The target is a DUF4168 domain-containing protein from an unclassified Acidithiobacillus.

Target sequence: MAFAAMSPSPGMQSGQGQPTQPSMQEPPAPSSVGHVNAQEMKNFAASVKEIQPINQHVQAIAANKSLSKEQKQEKVRSYGKQAMAILSEHHLTPDEYNSLIHKAETDPSFAKRANAEIQKIG

Starting minibinder: SEAEEIEKAIRALQELLEELEERARAAAAAGGKPKKGSADDEDREIIKIIKAFIYLLRYILRKLRS

Here is the predicted structure of the unmutated complex.
């Protein structure tokens, strides 16, 4: 349900995240990466919550030994389109979503904010 | 193990990503920007989503191993 909760069960105190991030190599990101306001955080959290089951399906498809590469590709593309529709409903582009996912992976304070918003949707 | 299954899923997604990125490079080399809404445009957007799927799987893998 949250980034840390996408795999581990309750007791995620060890899920604080990764070591201090290195200097960013790319130019300054859009406002959604540098400063994420309350509405942007809500949009991101809703997107994560709604895409979480899709990510679970994608994991299962990718690991399914009974599917050919072509079948996996078609199924993953279909779930990808569903994810894009969800992002569009929440006013996010795939670029913005990727930037926020990466930020949540590398910035523990942001990850805690995102997890808190995801919990509110519950 | 669950970690091994996640590693297999990541590898399979990376192979798909490589194929889609090669298609995107080939399309760019053949000429011009893709039209909005075309199959090539969708592939470029799907590439970004697949990268997000891989990031999340790598995050899960790190939590399992730490």
């Amino acid at each position: 349900m949250a980034f840390a909760a996408m795999s581990p069960s309750p007791g995620m105190q060890s899920g604080q995240g990764q070591p201090t991030q290195p200097s960013m190599q790319e130019p300054p990101a859009p406002s959604s990466v540098g400063h994420v306001n309350a509405q942007e955080m809500k949009n991101f959290a809703a997107s994560v919550k709604e895409i979480q089951p899709i990510n679970q399906h994608v994991q299962a498809i990718a690991a399914n030994k009974s599917l050919s590469k072509e079948q996996k590709q078609e199924k993953v593309r279909s779930y990808g389109k569903q994810a894009m529709a969800i992002l569009s409903e929440h006013h996010l582009t795939p670029d913005e979503y990727n930037s926020l996912i990466h930020k949540a992976e590398t910035d523990p304070s942001f990850a805690k904010r995102a997890n808190a918003e995801i919990q509110k949707i519950g | 193990s669950e970690a091994e299954e996640i590693e297999k899923a990541i590898r399979a997604l990376q192979e798909l990503l490589e194929e889609l990125e090669e298609r995107a490079r080939a399309a760019a080399a053949a000429g011009g920007k893709p039209k909005k809404g075309s199959a090539d445009d969708e592939d470029r957007e799907i590439i970004k989503i697949i990268k997000a799927f891989i990031y999340l799987l790598r995050y899960i893998l790190r939590k399992l191993r730490s």

All structures and binding effects described here are computed, not measured.

The first mutant has lysine in place of Arg62, a residue on the binder's second helix that rests against the target's Glu105. Probably, the change leaves predicted binding just as tight. Lysine only grazes Glu105 but keeps a positive charge near it, which may be enough. The starting design remains the template, the best design so far and the basis for each new mutant.

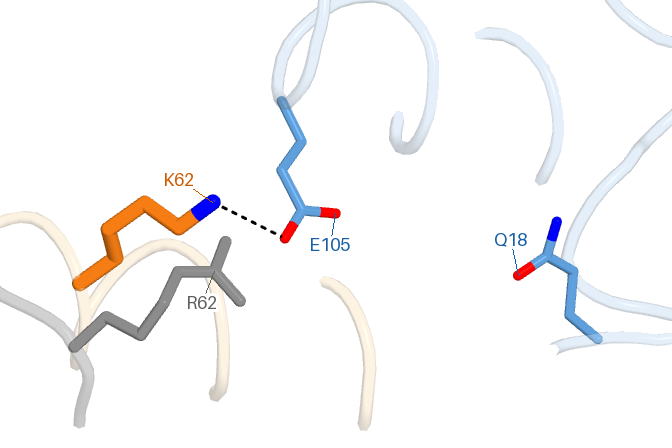
Lysine in place of Arg62 near the target's Glu105 and Gln18, with the old side chain gray, the new one orange and target residues blue. Dashes in these pictures mark polar contacts in a single prediction; the text goes by what most predictions agree on, which may be fewer bonds.

On the same helix, histidine goes in place of Lys51, which brushes the target's Asn98. With histidine, the binder is expected to bind just as tightly. The new contact is equally faint, so this position seems to contribute little. The template stays.

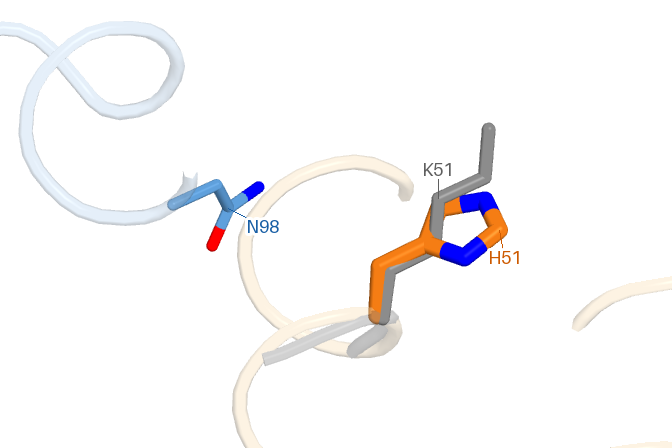
Histidine in place of Lys51, beside the target's Asn98.

Next comes leucine in place of Lys63, near the end of the second helix, where the lysine makes no lasting contact with the target. What this produces is unaltered predicted binding. Leucine just reaches the target's Asn115, presumably burying too little surface to matter, and is not kept.

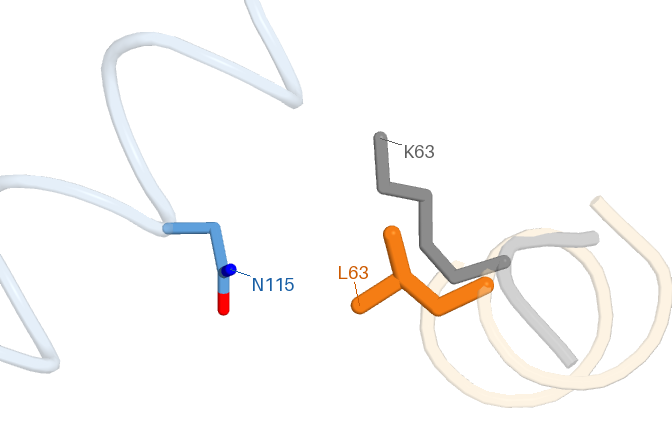
Leucine in place of Lys63 near the target's Asn115, with the old binder overlaid on the new pose.

On the first helix, glutamine in place of Glu19 alters a residue that hydrogen-bonds to the target's Gln73. The computed effect on binding is neutral. Glutamine only skims the target's Lys69 and Gln73, which suggests that the hydrogen bond is dispensable. The template is unchanged.

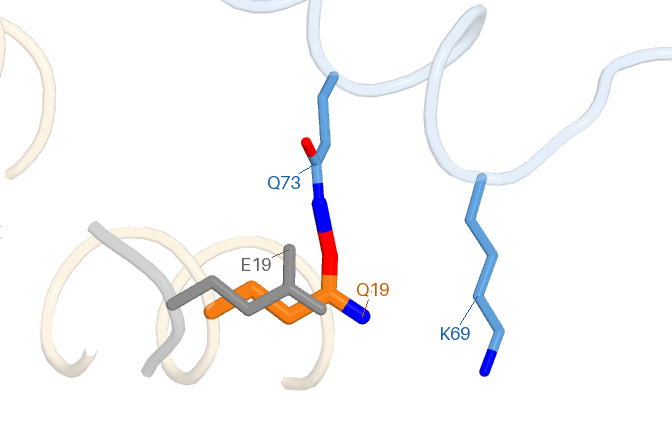
Glutamine in place of Glu19, with the target's Lys69 and Gln73.

Another mutant has serine in place of Ile46, which lies against the target's Arg77 and Met84 from the second helix. Probably, the change leaves the binder holding on just as tightly in the model. Serine hydrogen-bonds to Arg77, while the binder's Asp43 loses its salt bridge to that residue. The binder's Phe53 leaves the target's Asn55 and picks up Gly80 and Ala83. Gains and losses may cancel, and isoleucine stays.

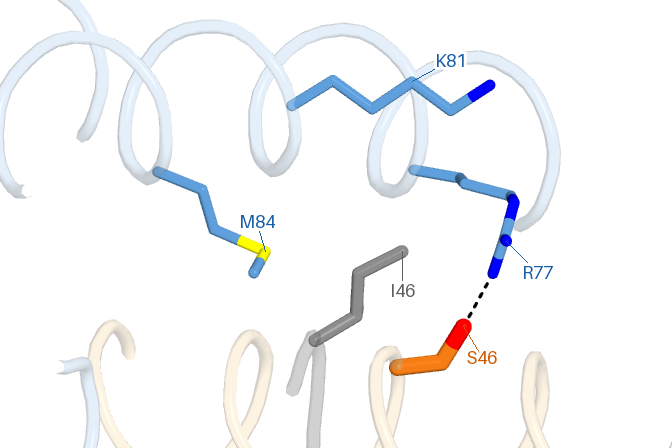
Serine in place of Ile46, with the target's Arg77, Lys81 and Met84.

Farther along that helix, arginine goes in place of Tyr59, which has no consistent partner on the target. With arginine, the binder is expected to bind about as tightly. It meets the target's Glu105 only lightly, and the binder's Tyr55 loses touch with the target's Ile101. A nearby opposite charge apparently brings no net gain, and the template stands.

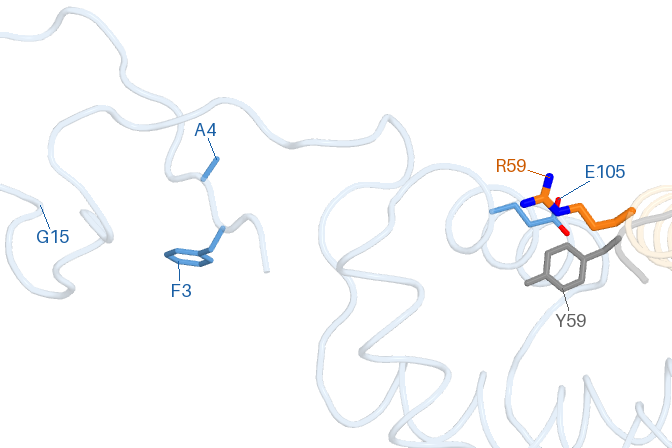
Arginine in place of Tyr59, with the target's Phe3, Ala4, Gly15 and Glu105.

Back on the first helix, methionine in place of Leu20 replaces a side chain that grazes the target's Arg77. What this produces is tighter predicted binding. Methionine makes no persistent contact itself, though the binder's Ile46 now reaches the target's Lys81. The flexible side chain may let the helices settle differently, but the contacts do not really explain the gain. This mutant becomes the template.

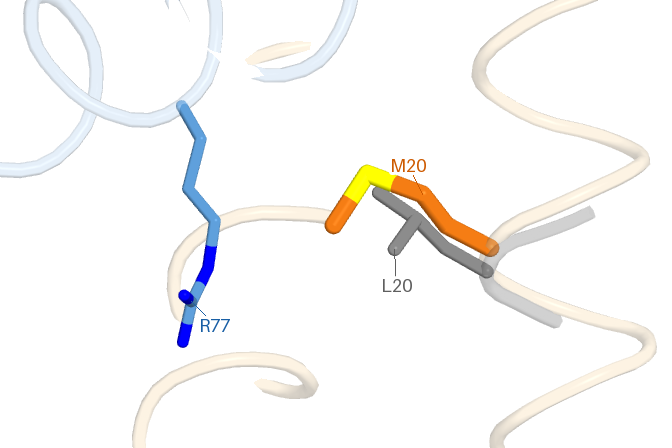
Methionine in place of Leu20, near the target's Arg77.

Aspartate in place of Ala12, also on the first helix, changes a residue that sits against the target's Ala62. The computed effect on binding is strongly favorable. Aspartate touches both Ala62 and Ala63, and the binder moves on the target. Its Leu13 trades the target's Ala62 and Val76 for Gln59, its Glu19 meets Lys69, and its Glu42 gains a salt bridge to Lys81. Since aspartate forms no salt bridge itself, the benefit plausibly comes from this reseating. The change joins Met20 in the template.

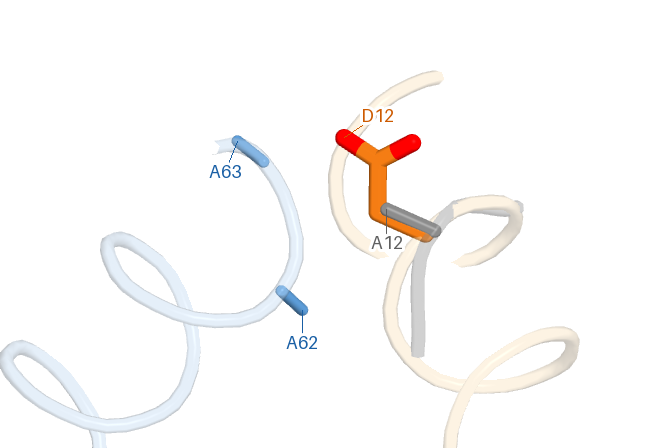
Aspartate in place of Ala12 by the target's Ala62 and Ala63, with the old binder overlaid on the new pose.

Lysine in place of Glu42 reverses the charge of the second-helix residue now paired with the target's Lys81. Probably, this leaves the binder less tightly bound, as modelled. The new lysine finds no stable partner. The likely cost is a lost salt bridge and a positive charge brought near another, so Glu42 stays.

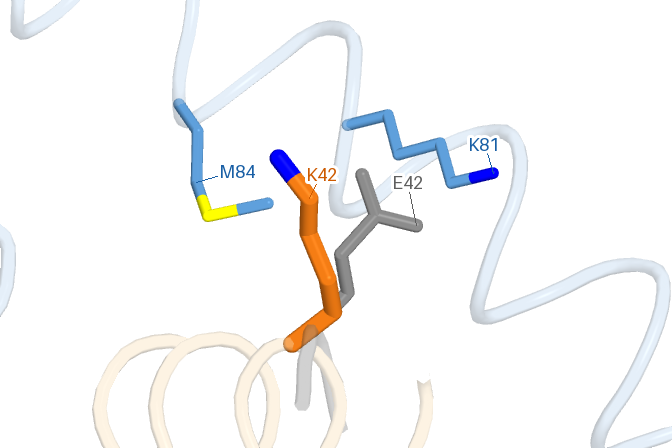
Lysine in place of Glu42, with the target's Lys81 and Met84.

The next change is glutamate in place of Leu56, on the second helix, which in this template leans on Phe3 near the target's N-terminus. With glutamate, the binder is expected to bind more tightly. It hydrogen-bonds to the target's Asn55 and lies against Ile101, both in helices. The site seems to suit a side chain that offers a polar tip as well as a carbon stem. Glu56 is carried into the template.

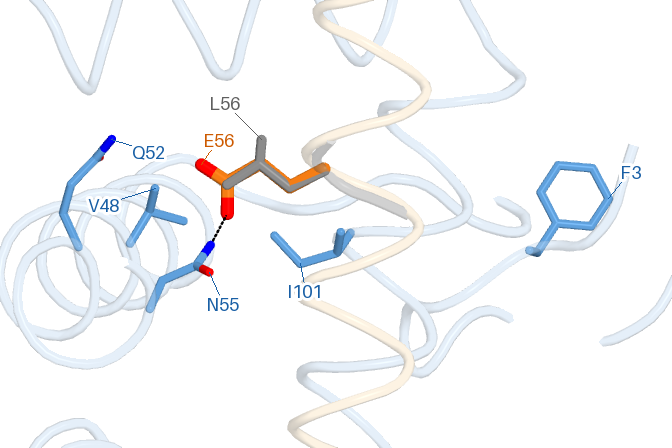
Glutamate in place of Leu56, with the target's Phe3, Val48, Gln52, Asn55 and Ile101.

One helical turn earlier, asparagine goes in place of Phe53, whose ring nestles among the target's Ile51, Ile54, Asn55 and Val58. What this produces is essentially unaltered predicted binding. Asparagine keeps the Asn55 contact and hydrogen-bonds to the target's Gln59, while the binder's Arg58 reaches the target's Glu105. These additions may offset the lost hydrophobic packing. The template keeps phenylalanine.

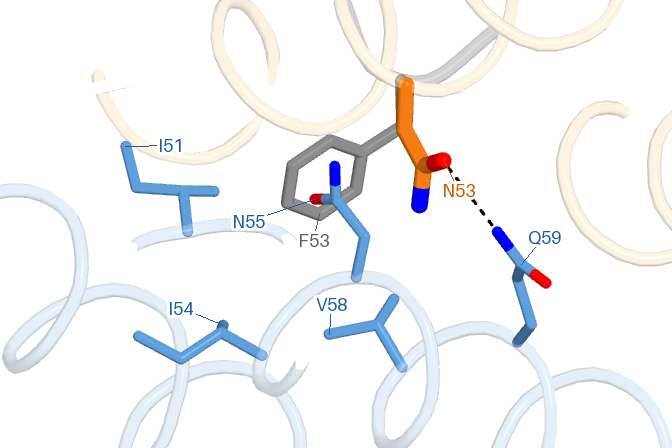
Asparagine in place of Phe53, with the target's Ile51, Ile54, Asn55, Val58 and Gln59.

Glutamine in place of Ile46 revisits a binder residue that now touches the target's Arg77, Gly80 and Met84. The computed effect on binding is detrimental. Glutamine hydrogen-bonds to Arg77, including its backbone, and still meets Met84, but the binder adopts a different pose. Serine was tolerated in an earlier template, so polarity alone is an unlikely cause. The longer polar chain may fit the present arrangement poorly. Ile46 stays.

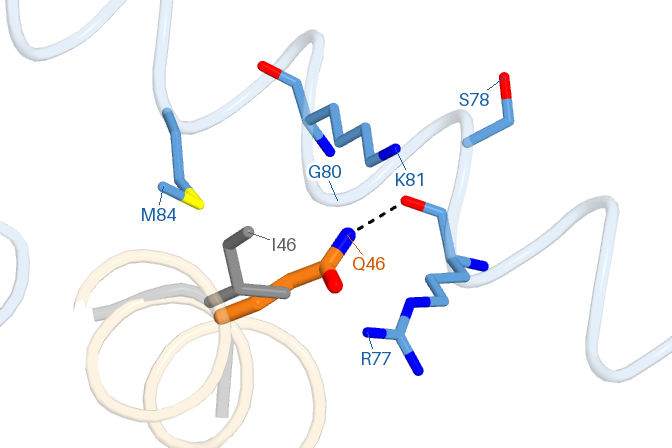
Glutamine in place of Ile46 among the target's Arg77, Gly80, Lys81 and Met84, with the old binder overlaid on the new pose.

Valine in place of Phe53 puts a small, branched side chain where the ring meets the target's Ile51, Ile54, Asn55 and Val58. Probably, this leaves predicted binding weaker. Valine retains only Asn55, and the binder's Ile49 loses the target's Leu87 and Pro94. It seems too short to fill the ring's space and, unlike asparagine, cannot compensate with a side-chain hydrogen bond. The template is retained.

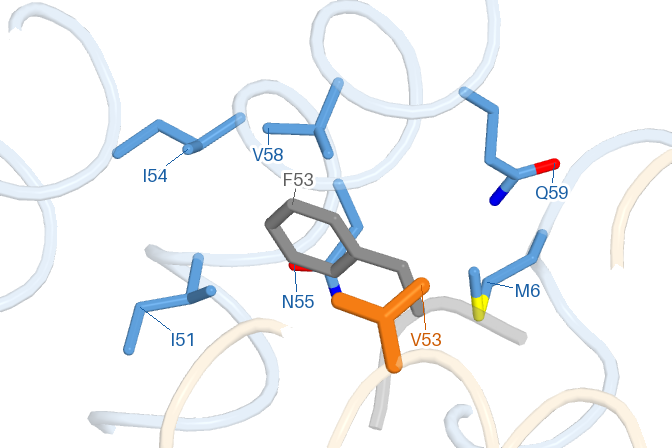
Valine in place of Phe53, with the target's Ile51, Ile54, Asn55, Val58 and Gln59.

On the first helix, serine goes in place of Asp12, which rests against the target's Ala62 and Ala63. With serine, the binder is expected to bind just as tightly. Both contacts persist, suggesting that the earlier gain does not depend on negative charge and that another small polar residue can serve. Aspartate remains in the template.

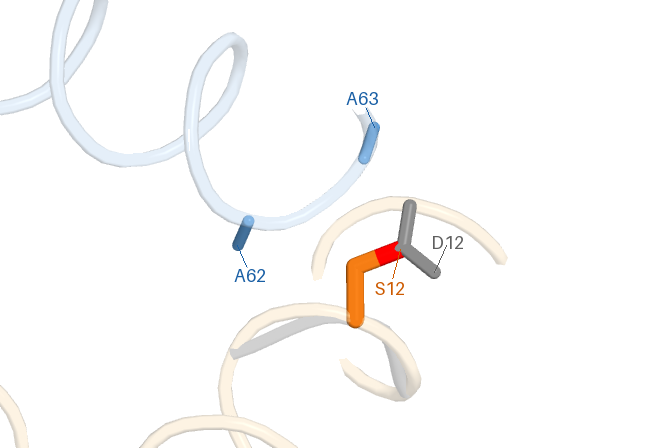
Serine in place of Asp12, with the target's Ala62 and Ala63.

Tyrosine in place of Ala52 enlarges a second-helix residue that faces the target's Tyr97 and Ile101. What this produces is much weaker predicted binding. Tyrosine keeps both neighbors and hydrogen-bonds to the target's Asn55, but the binder is displaced: its Asp12 leaves the target's Ala62 and Ala63, and its Leu13 leaves Val58. The ring probably needs more room than the site offers, so alanine stays.

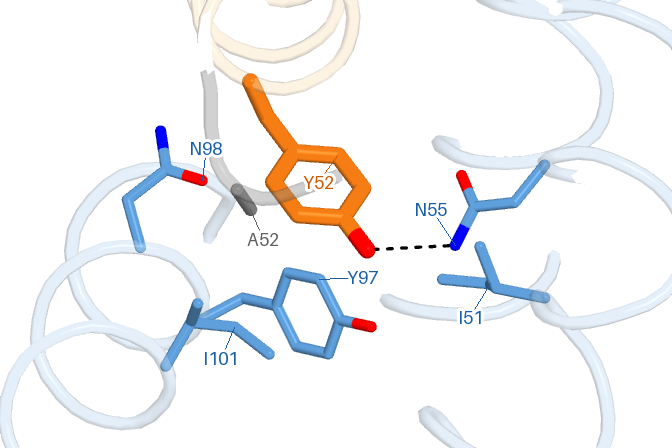
Tyrosine in place of Ala52, with the target's Ile51, Asn55, Tyr97, Asn98 and Ile101.

Serine in place of Glu19 shortens a first-helix residue that now forms a salt bridge with the target's Lys69. The computed effect on binding is neutral. Serine still touches Lys69 and hydrogen-bonds to the target's Gln73. Together with the glutamine mutant, this suggests that the position accepts various polar residues, charged or not. The template does not change.

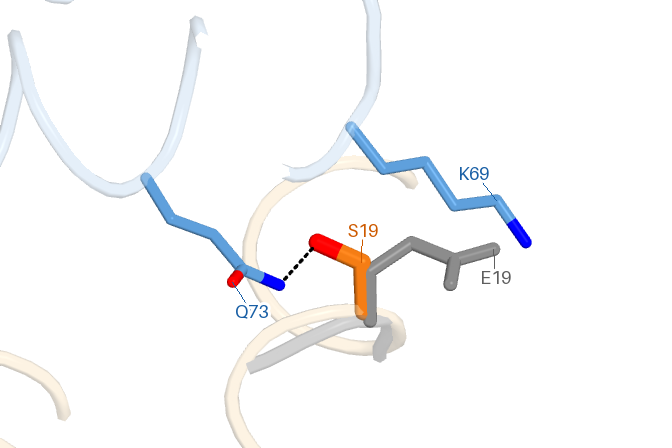
Serine in place of Glu19, with the target's Lys69 and Gln73.

Earlier on that helix, phenylalanine goes in place of Ala9, which only brushes the target's Gln59. Probably, the change leaves modelled binding about as tight. The ring settles among the target's Val58, Ile61, Ala62, Lys72 and Val76, but the binder slides, taking its Asp12 away from Ala62 and Ala63 and its Leu13 away from Val58. The new packing seems to replace existing contacts without a net gain, and it is not adopted.

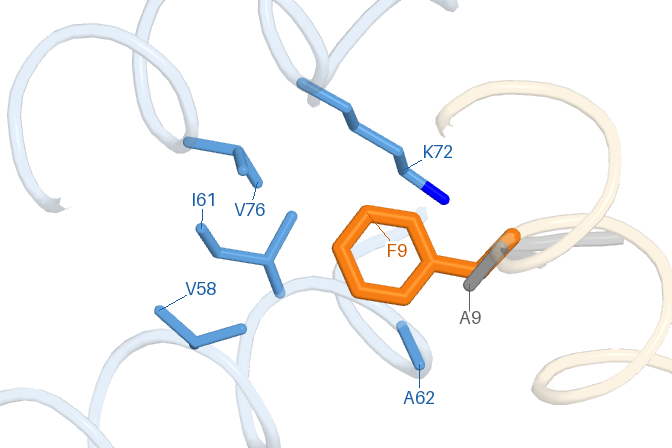
Phenylalanine in place of Ala9 among the target's Val58, Ile61, Ala62, Lys72 and Val76, with the old binder overlaid on the new pose.

Arginine in place of Leu13 changes a first-helix residue that lies against the target's Val58 and Gln59. With arginine, the binder is expected to bind less tightly. It hydrogen-bonds to the target's Asn55 and Gln59 but gives up Val58, while the binder's Phe53 loses the target's Ile54 and its Leu57 loses Gln59. The polar bonds apparently do not repay the disrupted packing, so leucine stays.

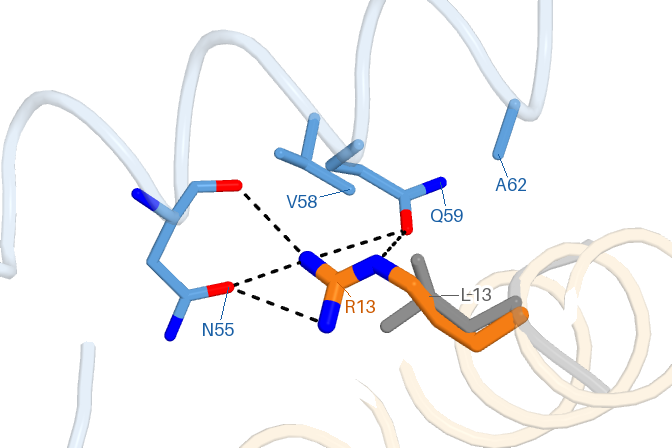
Arginine in place of Leu13, with the target's Asn55, Val58, Gln59 and Ala62.

The best design overall is the template carrying Asp12, Met20 and Glu56. It is predicted to bind far more tightly than the starting design, with a confidently modelled interface.

Final sequence: SEAEEIEKAIRDLQELLEEMEERARAAAAAGGKPKKGSADDEDREIIKIIKAFIYELRYILRKLRS

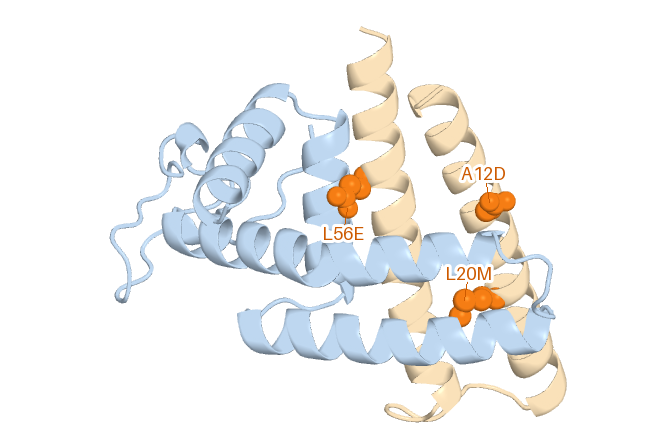
The final complex, with the target pale blue, the binder pale orange and the side chains that differ from the start as orange spheres.

For this target, the predictions favor a largely hydrophobic center bordered by polar contacts. The binder's Leu13 and Phe53 cover the target's Val58 and its neighbors, although asparagine can substitute at 53. Its Ile46 and Ile49 cover the surface around the target's Met84, and position 52 appears to need a small residue against the target's Tyr97 and Ile101.

Around that center, the predictions favor a small polar residue at binder position 12, methionine over leucine at 20, glutamate at 42 facing the target's Lys81, and glutamate at 56 reaching its Asn55. Salt bridges from the binder's Asp43 to the target's Arg77 and from its Lys48 to Asp95 are also modelled, though neither binder residue is varied. Binder positions 9, 19, 51, 59, 62 and 63 tolerate the changes tried without benefiting from them.

The predictions disfavor tyrosine at 52 most of all, along with lysine at 42, arginine at 13, glutamine at 46 and valine at 53. Several of these add hydrogen bonds and still weaken computed binding, so a new polar contact seems worthwhile only where the surrounding fit survives.